# Side-chain changes in a minibinder against sirohydrochlorin cobaltochelatase

The target was sirohydrochlorin cobaltochelatase from Gammaproteobacteria, an enzyme that inserts cobalt into a precursor of vitamin B12.

Target sequence: MSNSLLLVAHGSRRESSNDEVRHVAMQLQQQLNKPDIEVYCAFLELASPSIAEGLKHCIETGTQQVTVLPYFLSAGRHVSTDIPAIIKEVQALYPDVDIQIIPHLGAATAIPEVLAQLTIKRINASLSSTQKPENIC

The starting design was a 77-residue minibinder that met the target with two helices.

Starting sequence: GNAAIRARIAELEEQQDDATELANKLMSQLLGAIAAFKKTGKEKYAERTADLVARVKALEKRYDDLEEQIQAQKAKL

Structure prediction before any mutation:
Amino acid sequence: MSNSLLLVAHGSRRESSNDEVRHVAMQLQQQLNKPDIEVYCAFLELASPSIAEGLKHCIETGTQQVTVLPYFLSAGRHVSTDIPAIIKEVQALYPDVDIQIIPHLGAATAIPEVLAQLTIKRINASLSSTQKPENIC
Amino acid sequence: GNAAIRARIAELEEQQDDATELANKLMSQLLGAIAAFKKTGKEKYAERTADLVARVKALEKRYDDLEEQIQAQKAKL
Repeated sequence: MSNSLLLVAHGSRRESSNDEVRHVAMQLQQQLNKPDIEVYCAFLELASPSIAEGLKHCIETGTQQVTVLPYFLSAGRHVSTDIPAIIKEVQALYPDVDIQIIPHLGAATAIPEVLAQLTIKRINASLSSTQKPENIC
Repeated sequence: GNAAIRARIAELEEQQDDATELANKLMSQLLGAIAAFKKTGKEKYAERTADLVARVKALEKRYDDLEEQIQAQKAKL
């Protein structure tokens, strides 16, 4: 069983910006370290491949499942409307392939986990300070 | 005229490119800050994570605001 992960970003006329996204995709591939998962990236506009082209490429390599990860922190129009519409169009062309979108990066639990740990550390530091006896004038 | 409108659209699109470029750069830094916090536990990396989250979200909003302005200009053509 093979799976493809498609990291989807906005795209830019400035290729160095698009290369930053491609580098993230390579790092994700290395971190997964799973031979049955191939990581690709695609762009909503202004860069190649487009999302539709990226999806078709994943499918044409023989994958049975494509997982789309939106590389955005906010659930704006792109996450809630634009990307799902493109997925629906491609899904209609390949009804036997499972194309799923997972929560965008901003909804990933890693961010609130870090922020929660910061909050806990600051609360604990404050409690430790208020528990110190007042000894000196 | 239409030439002025198209010039304004091009200016707004350049500002969108600026916002996207910075957002992608800061997003890469955000991933690094999360990893550094998980590795070291140091509060400075959690603080950097919070700062980068806020800045990237602001740039994503700026992109959407610029898109709205671009569509308003295109409607004049």

The site on the target ran from a polar loop carrying His10, Ser12, Arg13 and Arg14, across a hydrophobic stretch around Tyr71, Phe72 and Leu73, to a helical face bearing Ile111, Val114, Leu118 and Arg122. All structures and binding effects described here were computed, not measured.

Each variant was compared with the parent sequence, meaning the best design up to that point.

## 1. Tyrosine in place of Phe37

The binder's Phe37, in helix 1, rested against the target's Val114 and Gln117. The change was predicted to be neutral, and the parent sequence stayed. Tyrosine kept both contacts, so its extra hydroxyl apparently added little.

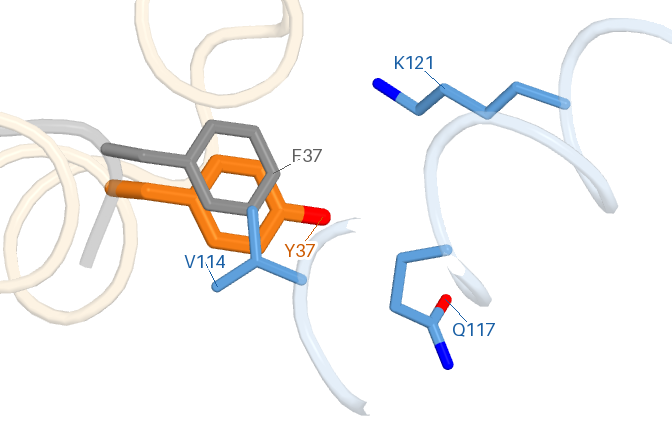
Tyrosine in place of Phe37, with the old side chain in gray, the new one in orange and the target's Val114, Gln117 and Lys121 in blue. Dashes in these pictures mark polar contacts in a single prediction; some don't hold up in repeat predictions, and the text doesn't count them.

## 2. Leucine in place of Thr20 and histidine in place of Tyr63

Thr20, in helix 1, only grazed the target's His10, Gly11, Ser12 and Ser17. Tyr63, in helix 2, lay against the target's His10 and hydrogen-bonded to it and Glu45. The modelled interface improved, and this variant became the parent sequence.

Leu20 settled against Ser12, while His63 stayed on His10 without the hydrogen bonds. The binder's Gln16 also gained a hydrogen bond to the target's Arg13. Leucine may have filled space that threonine left open, but neither change was tested alone.

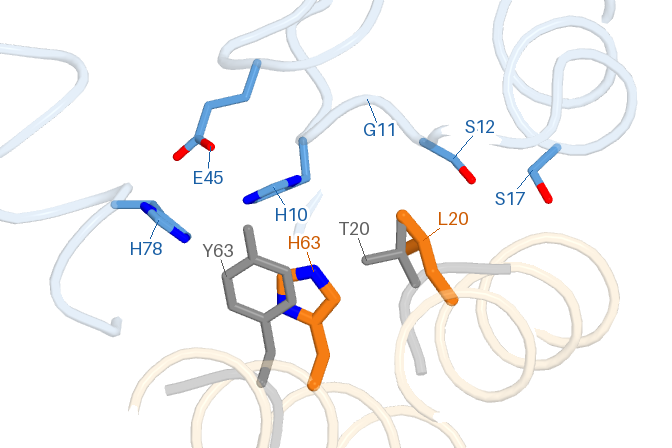
Leucine in place of Thr20 and histidine in place of Tyr63, with the target's His10, Ser12, Ser17 and Glu45.

## 3. Glutamine in place of Glu13

The binder's Glu13, in helix 1, leaned on the target's Arg13 and formed a salt bridge with it. Computed binding held level, so the change was not kept. Glutamine preserved the contact without the charge, suggesting that this salt bridge was dispensable.

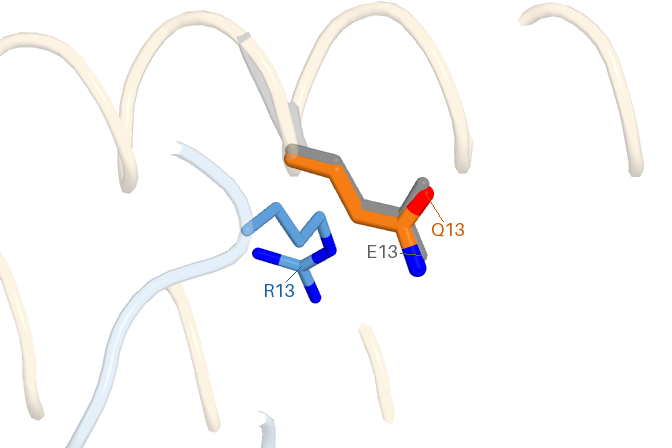
Glutamine in place of Glu13, beside the target's Arg13.

## 4. Histidine in place of Ile34

Ile34, in helix 1, sat against the target's Ile111. The variant was predicted to bind more weakly and was dropped. Histidine touched the target's Ala110 instead, and the binder's Leu30 lost contact with the target's Leu73. A flat, polar ring probably fitted this hydrophobic patch less well than a branched aliphatic chain.

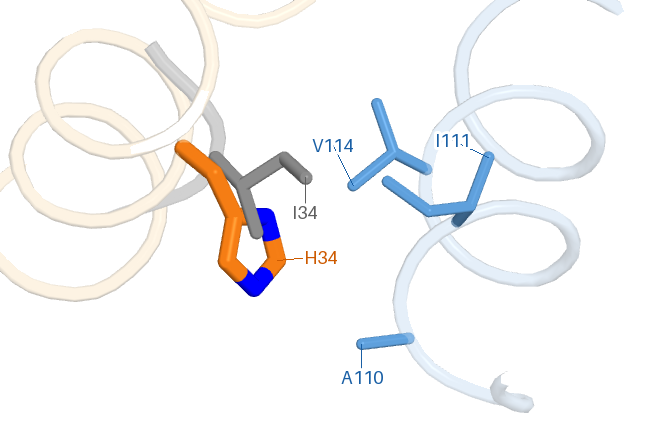
Histidine in place of Ile34, with the target's Ala110, Ile111 and Val114.

## 5. Glutamine in place of Asp18 and tyrosine in place of Leu20

In helix 1, Asp18 formed a salt bridge with the target's Arg14, and Leu20 contacted the target's Ser12. Together the changes were predicted to be deleterious, and neither was retained.

Gln18 hardly reached Arg14, while Tyr20 lay against the target's His10 and Phe72. The binder's Asp17 gained hydrogen bonds to the target's loop, but Glu13 and Gln16 lost interactions with its Arg13. The missing charge, the bulkier ring or both could have been responsible.

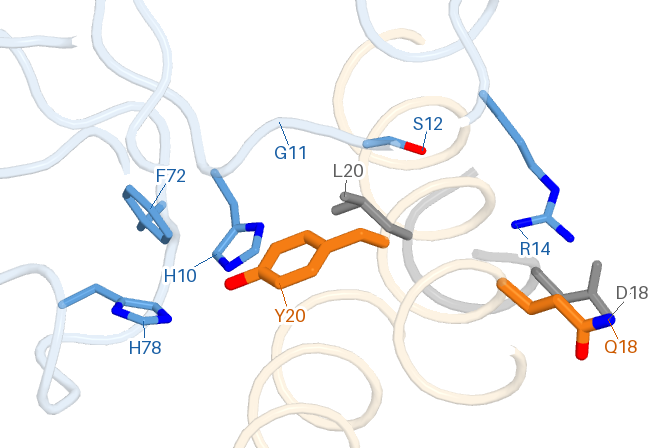
Glutamine in place of Asp18 and tyrosine in place of Leu20, with the target's His10, Ser12, Arg14 and Phe72.

## 6. Tryptophan in place of Asp17

Asp17, in helix 1, touched the target's Arg13 and Arg14 and formed a salt bridge with the former. Computed binding went down sharply, and the change was discarded.

Tryptophan touched only Arg13, and the binder's Glu13 and Gln16 lost their hold on that arginine. A small acid suits a positively charged loop, and the large, uncharged ring probably disturbed the surrounding polar network as well as removing a salt bridge.

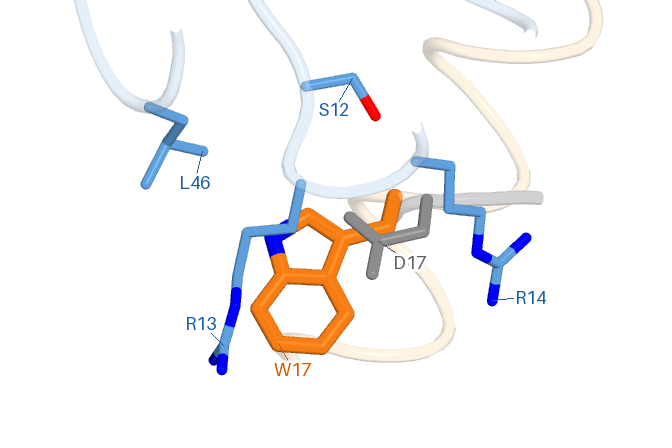
Tryptophan in place of Asp17, with the target's Ser12, Arg13 and Arg14.

## 7. Isoleucine in place of Thr49

Thr49, in helix 2, contacted the target's Val114. The change was expected neither to help nor to hurt, and threonine stayed. Isoleucine met the same valine, so its greater hydrophobicity seemingly found nothing new to cover.

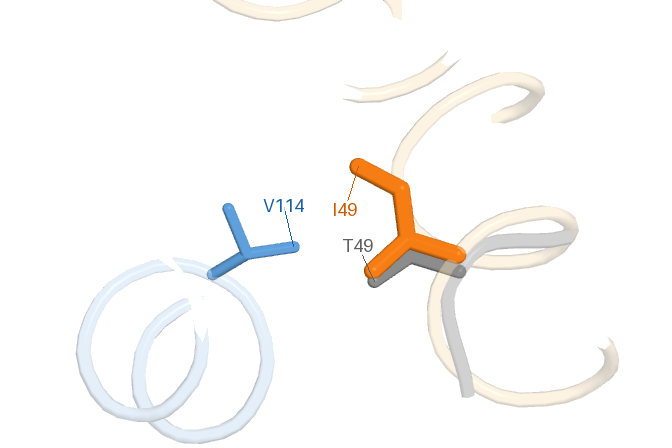
Isoleucine in place of Thr49, beside the target's Val114.

## 8. Leucine in place of Glu43

Glu43, in helix 2, lay against the target's Leu118 and Arg122, forming a salt bridge with the arginine. The modelled interface fared about as well as before, and the parent sequence stood. Leucine contacted the target's Leu118 and Lys121 and gave up the salt bridge, which may have been worth little at this end of the site.

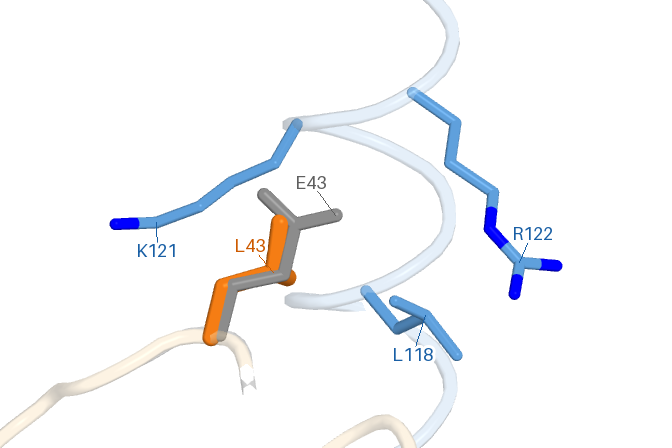
Leucine in place of Glu43, with the target's Leu118, Lys121 and Arg122.

## 9. Phenylalanine in place of Asn24

Asn24, in helix 1, hydrogen-bonded to the backbone of the target's Ser17. This variant was predicted to bind more tightly and became the parent sequence.

Phenylalanine nestled among the target's Ala9, Ser17, Val21 and Tyr71. The ring probably filled a largely hydrophobic recess that asparagine could not, and burying that surface seemed to outweigh the lost hydrogen bond.

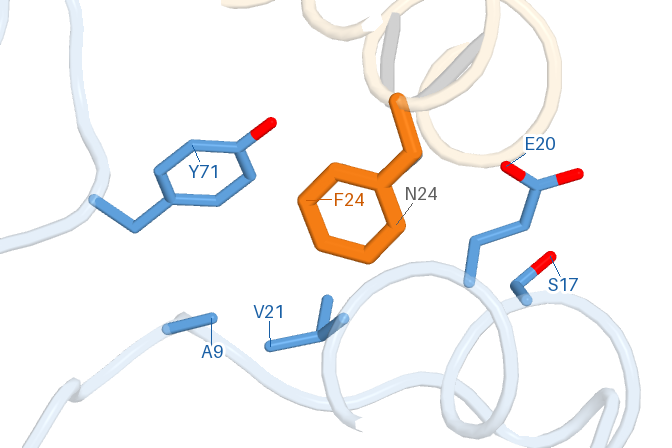
Phenylalanine in place of Asn24, with the target's Ala9, Ser17, Val21 and Tyr71.

## 10. Tyrosine in place of Phe37 and threonine in place of Ile70

Phe37 still rested on the target's Val114 and Gln117, while Ile70, in helix 2, just brushed the target's Arg13. The pair was predicted to be neutral and was not adopted.

Tyr37 again kept the ring's contacts, and Thr70 made no lasting contact with the target. The binder's Glu67 gained hydrogen bonds to the target's His10 and His78, without evident benefit.

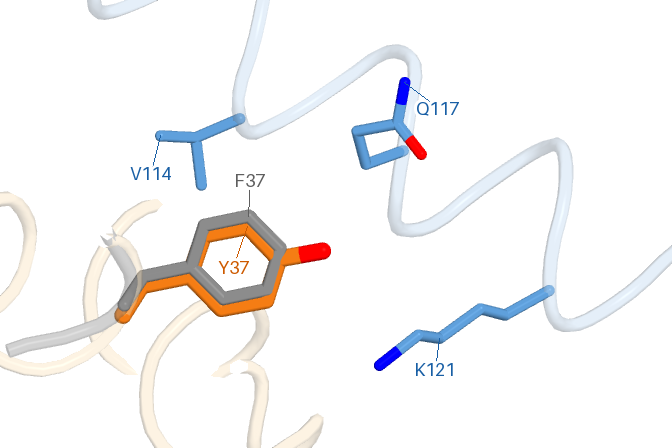
Tyrosine in place of Phe37, with the target's Val114, Gln117 and Lys121.

## 11. Methionine in place of Phe24 and lysine in place of Leu31

In helix 1, Phe24 occupied the target's recess between Ala9, Ser17, Val21 and Tyr71, and Leu31 touched the target's Leu105. The modelled interface deteriorated, so both parent residues remained.

Met24 reached only Tyr71, and Lys31 left Leu105, merely skimming the target's Gln27. The binder's Met27 gained contact with Leu105 but lost it with the target's Phe72. Both changes thinned the hydrophobic packing, and either could have caused the decline.

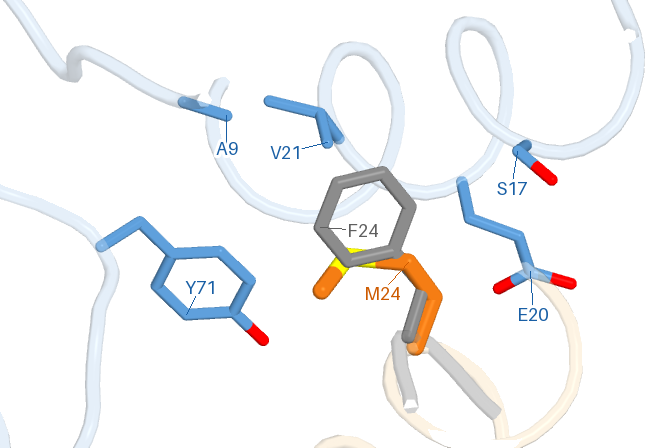
Methionine in place of Phe24, with the target's Ala9, Ser17, Val21 and Tyr71.

## 12. Serine in place of Glu14

The binder's Glu14, in helix 1, had begun with a salt bridge to the target's Arg14 but now made only glancing contact. Computed binding was essentially unchanged, and serine was not kept. Its contact was equally faint, suggesting that the position contributed little.

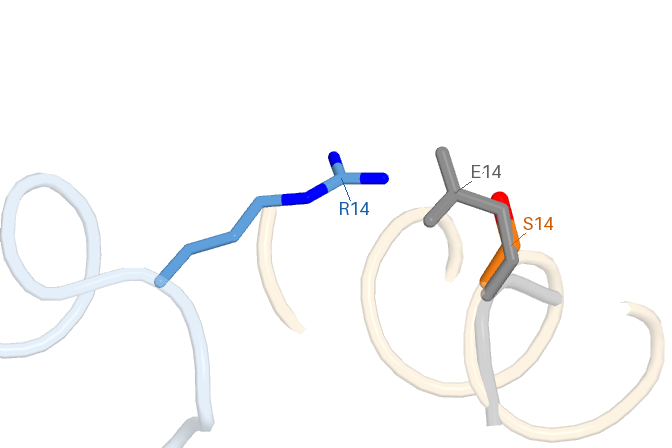
Serine in place of Glu14, near the target's Arg14.

## 13. Glutamine in place of Glu43

Glu43 contacted the target's Leu118 and paired with its Arg122. The variant was predicted to bind about as well as the parent sequence, which stayed. Glutamine only grazed the target's Lys121, and the binder's Glu47 also lost its salt bridge to Arg122. As with leucine here, the charge pairing appeared expendable.

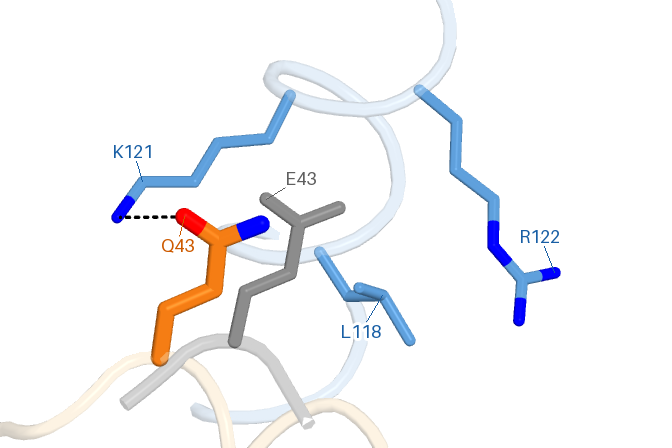
Glutamine in place of Glu43, with the target's Leu118, Lys121 and Arg122.

## 14. Methionine in place of Phe37

Phe37 lay against the target's Val114 and Gln117. No real effect on binding was predicted, and phenylalanine remained.

Methionine made only slight contact with the target's Leu118, and the binder's Glu47 lost Leu118 and Arg122. A new salt bridge from the binder's Lys25 to the target's Glu20 may have compensated, but the contacts did not clearly explain the tolerance.

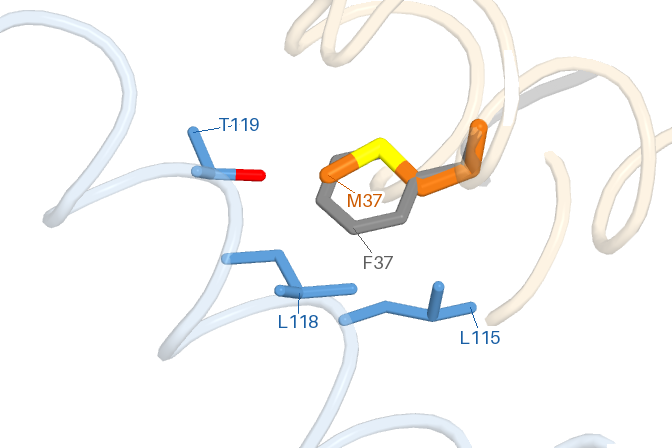
Methionine in place of Phe37, with the old binder overlaid on the new pose and the target's Leu115, Leu118 and Thr119 drawn.

## 15. Arginine in place of Glu14 and isoleucine in place of Val53

Glu14 scarcely reached the target's Arg14, while Val53, in helix 2, contacted the target's Leu73 and Ile111. Computed binding stayed about level, and neither change was carried forward.

The new arginine also had little contact with the target, probably limiting any repulsion. Ile53 kept valine's partners, although the binder's Ile34 lost contact with Ile111.

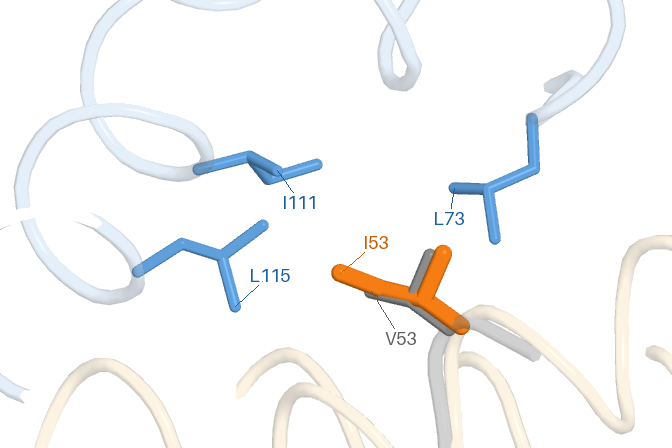
Isoleucine in place of Val53, with the target's Leu73, Ile111 and Leu115.

## 16. Tyrosine in place of Glu14

The binder's Glu14 remained on the fringe of the target's Arg14. This change was predicted to be neutral and was not kept. A hydrogen bond formed from the backbone of Tyr14 to that arginine, but the ring itself seemed to add nothing.

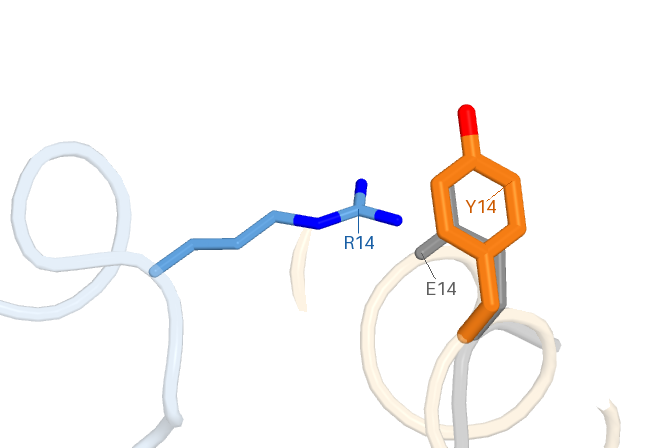
Tyrosine in place of Glu14, near the target's Arg14.

## What the predictions favored

The best design was variant 9, carrying leucine in place of Thr20, phenylalanine in place of Asn24 and histidine in place of Tyr63. It was predicted to bind much more tightly than the starting design, with a confidently modelled interface.

Final sequence: GNAAIRARIAELEEQQDDALELAFKLMSQLLGAIAAFKKTGKEKYAERTADLVARVKALEKRHDDLEEQIQAQKAKL

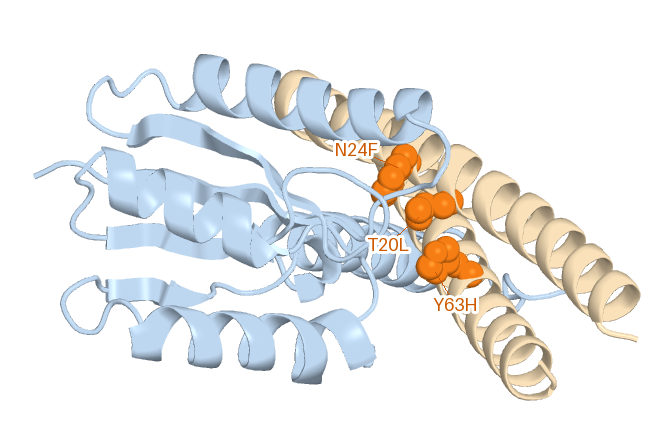
The final complex, with the target in pale blue, the binder in pale orange and side chains that differ from the start as orange spheres.

In the hydrophobic middle of the site, the predictions favored an aromatic ring at binder position 24, beside the target's Val21 and Tyr71, and an aliphatic side chain at 34, against its Ile111. Leu31 covered the target's Leu105, though it was never changed alone. The binder's Met27, Leu30, Val56, Lys57 and Glu60 surrounded the target's Tyr71 to Ser74 but went untested.

At the target's arginine-bearing loop, the predictions favored a small acid at binder position 17, and possibly at 18. Leu20 and His63 were supported only as a pair. Binder positions 13, 14, 37, 43 and 49 tolerated the replacements tried, so a salt bridge in the model was not necessarily an important one.

The predictions argued against a bulky ring at 17, a polar ring at 34, and two combinations: glutamine at 18 with tyrosine at 20, and methionine at 24 with lysine at 31.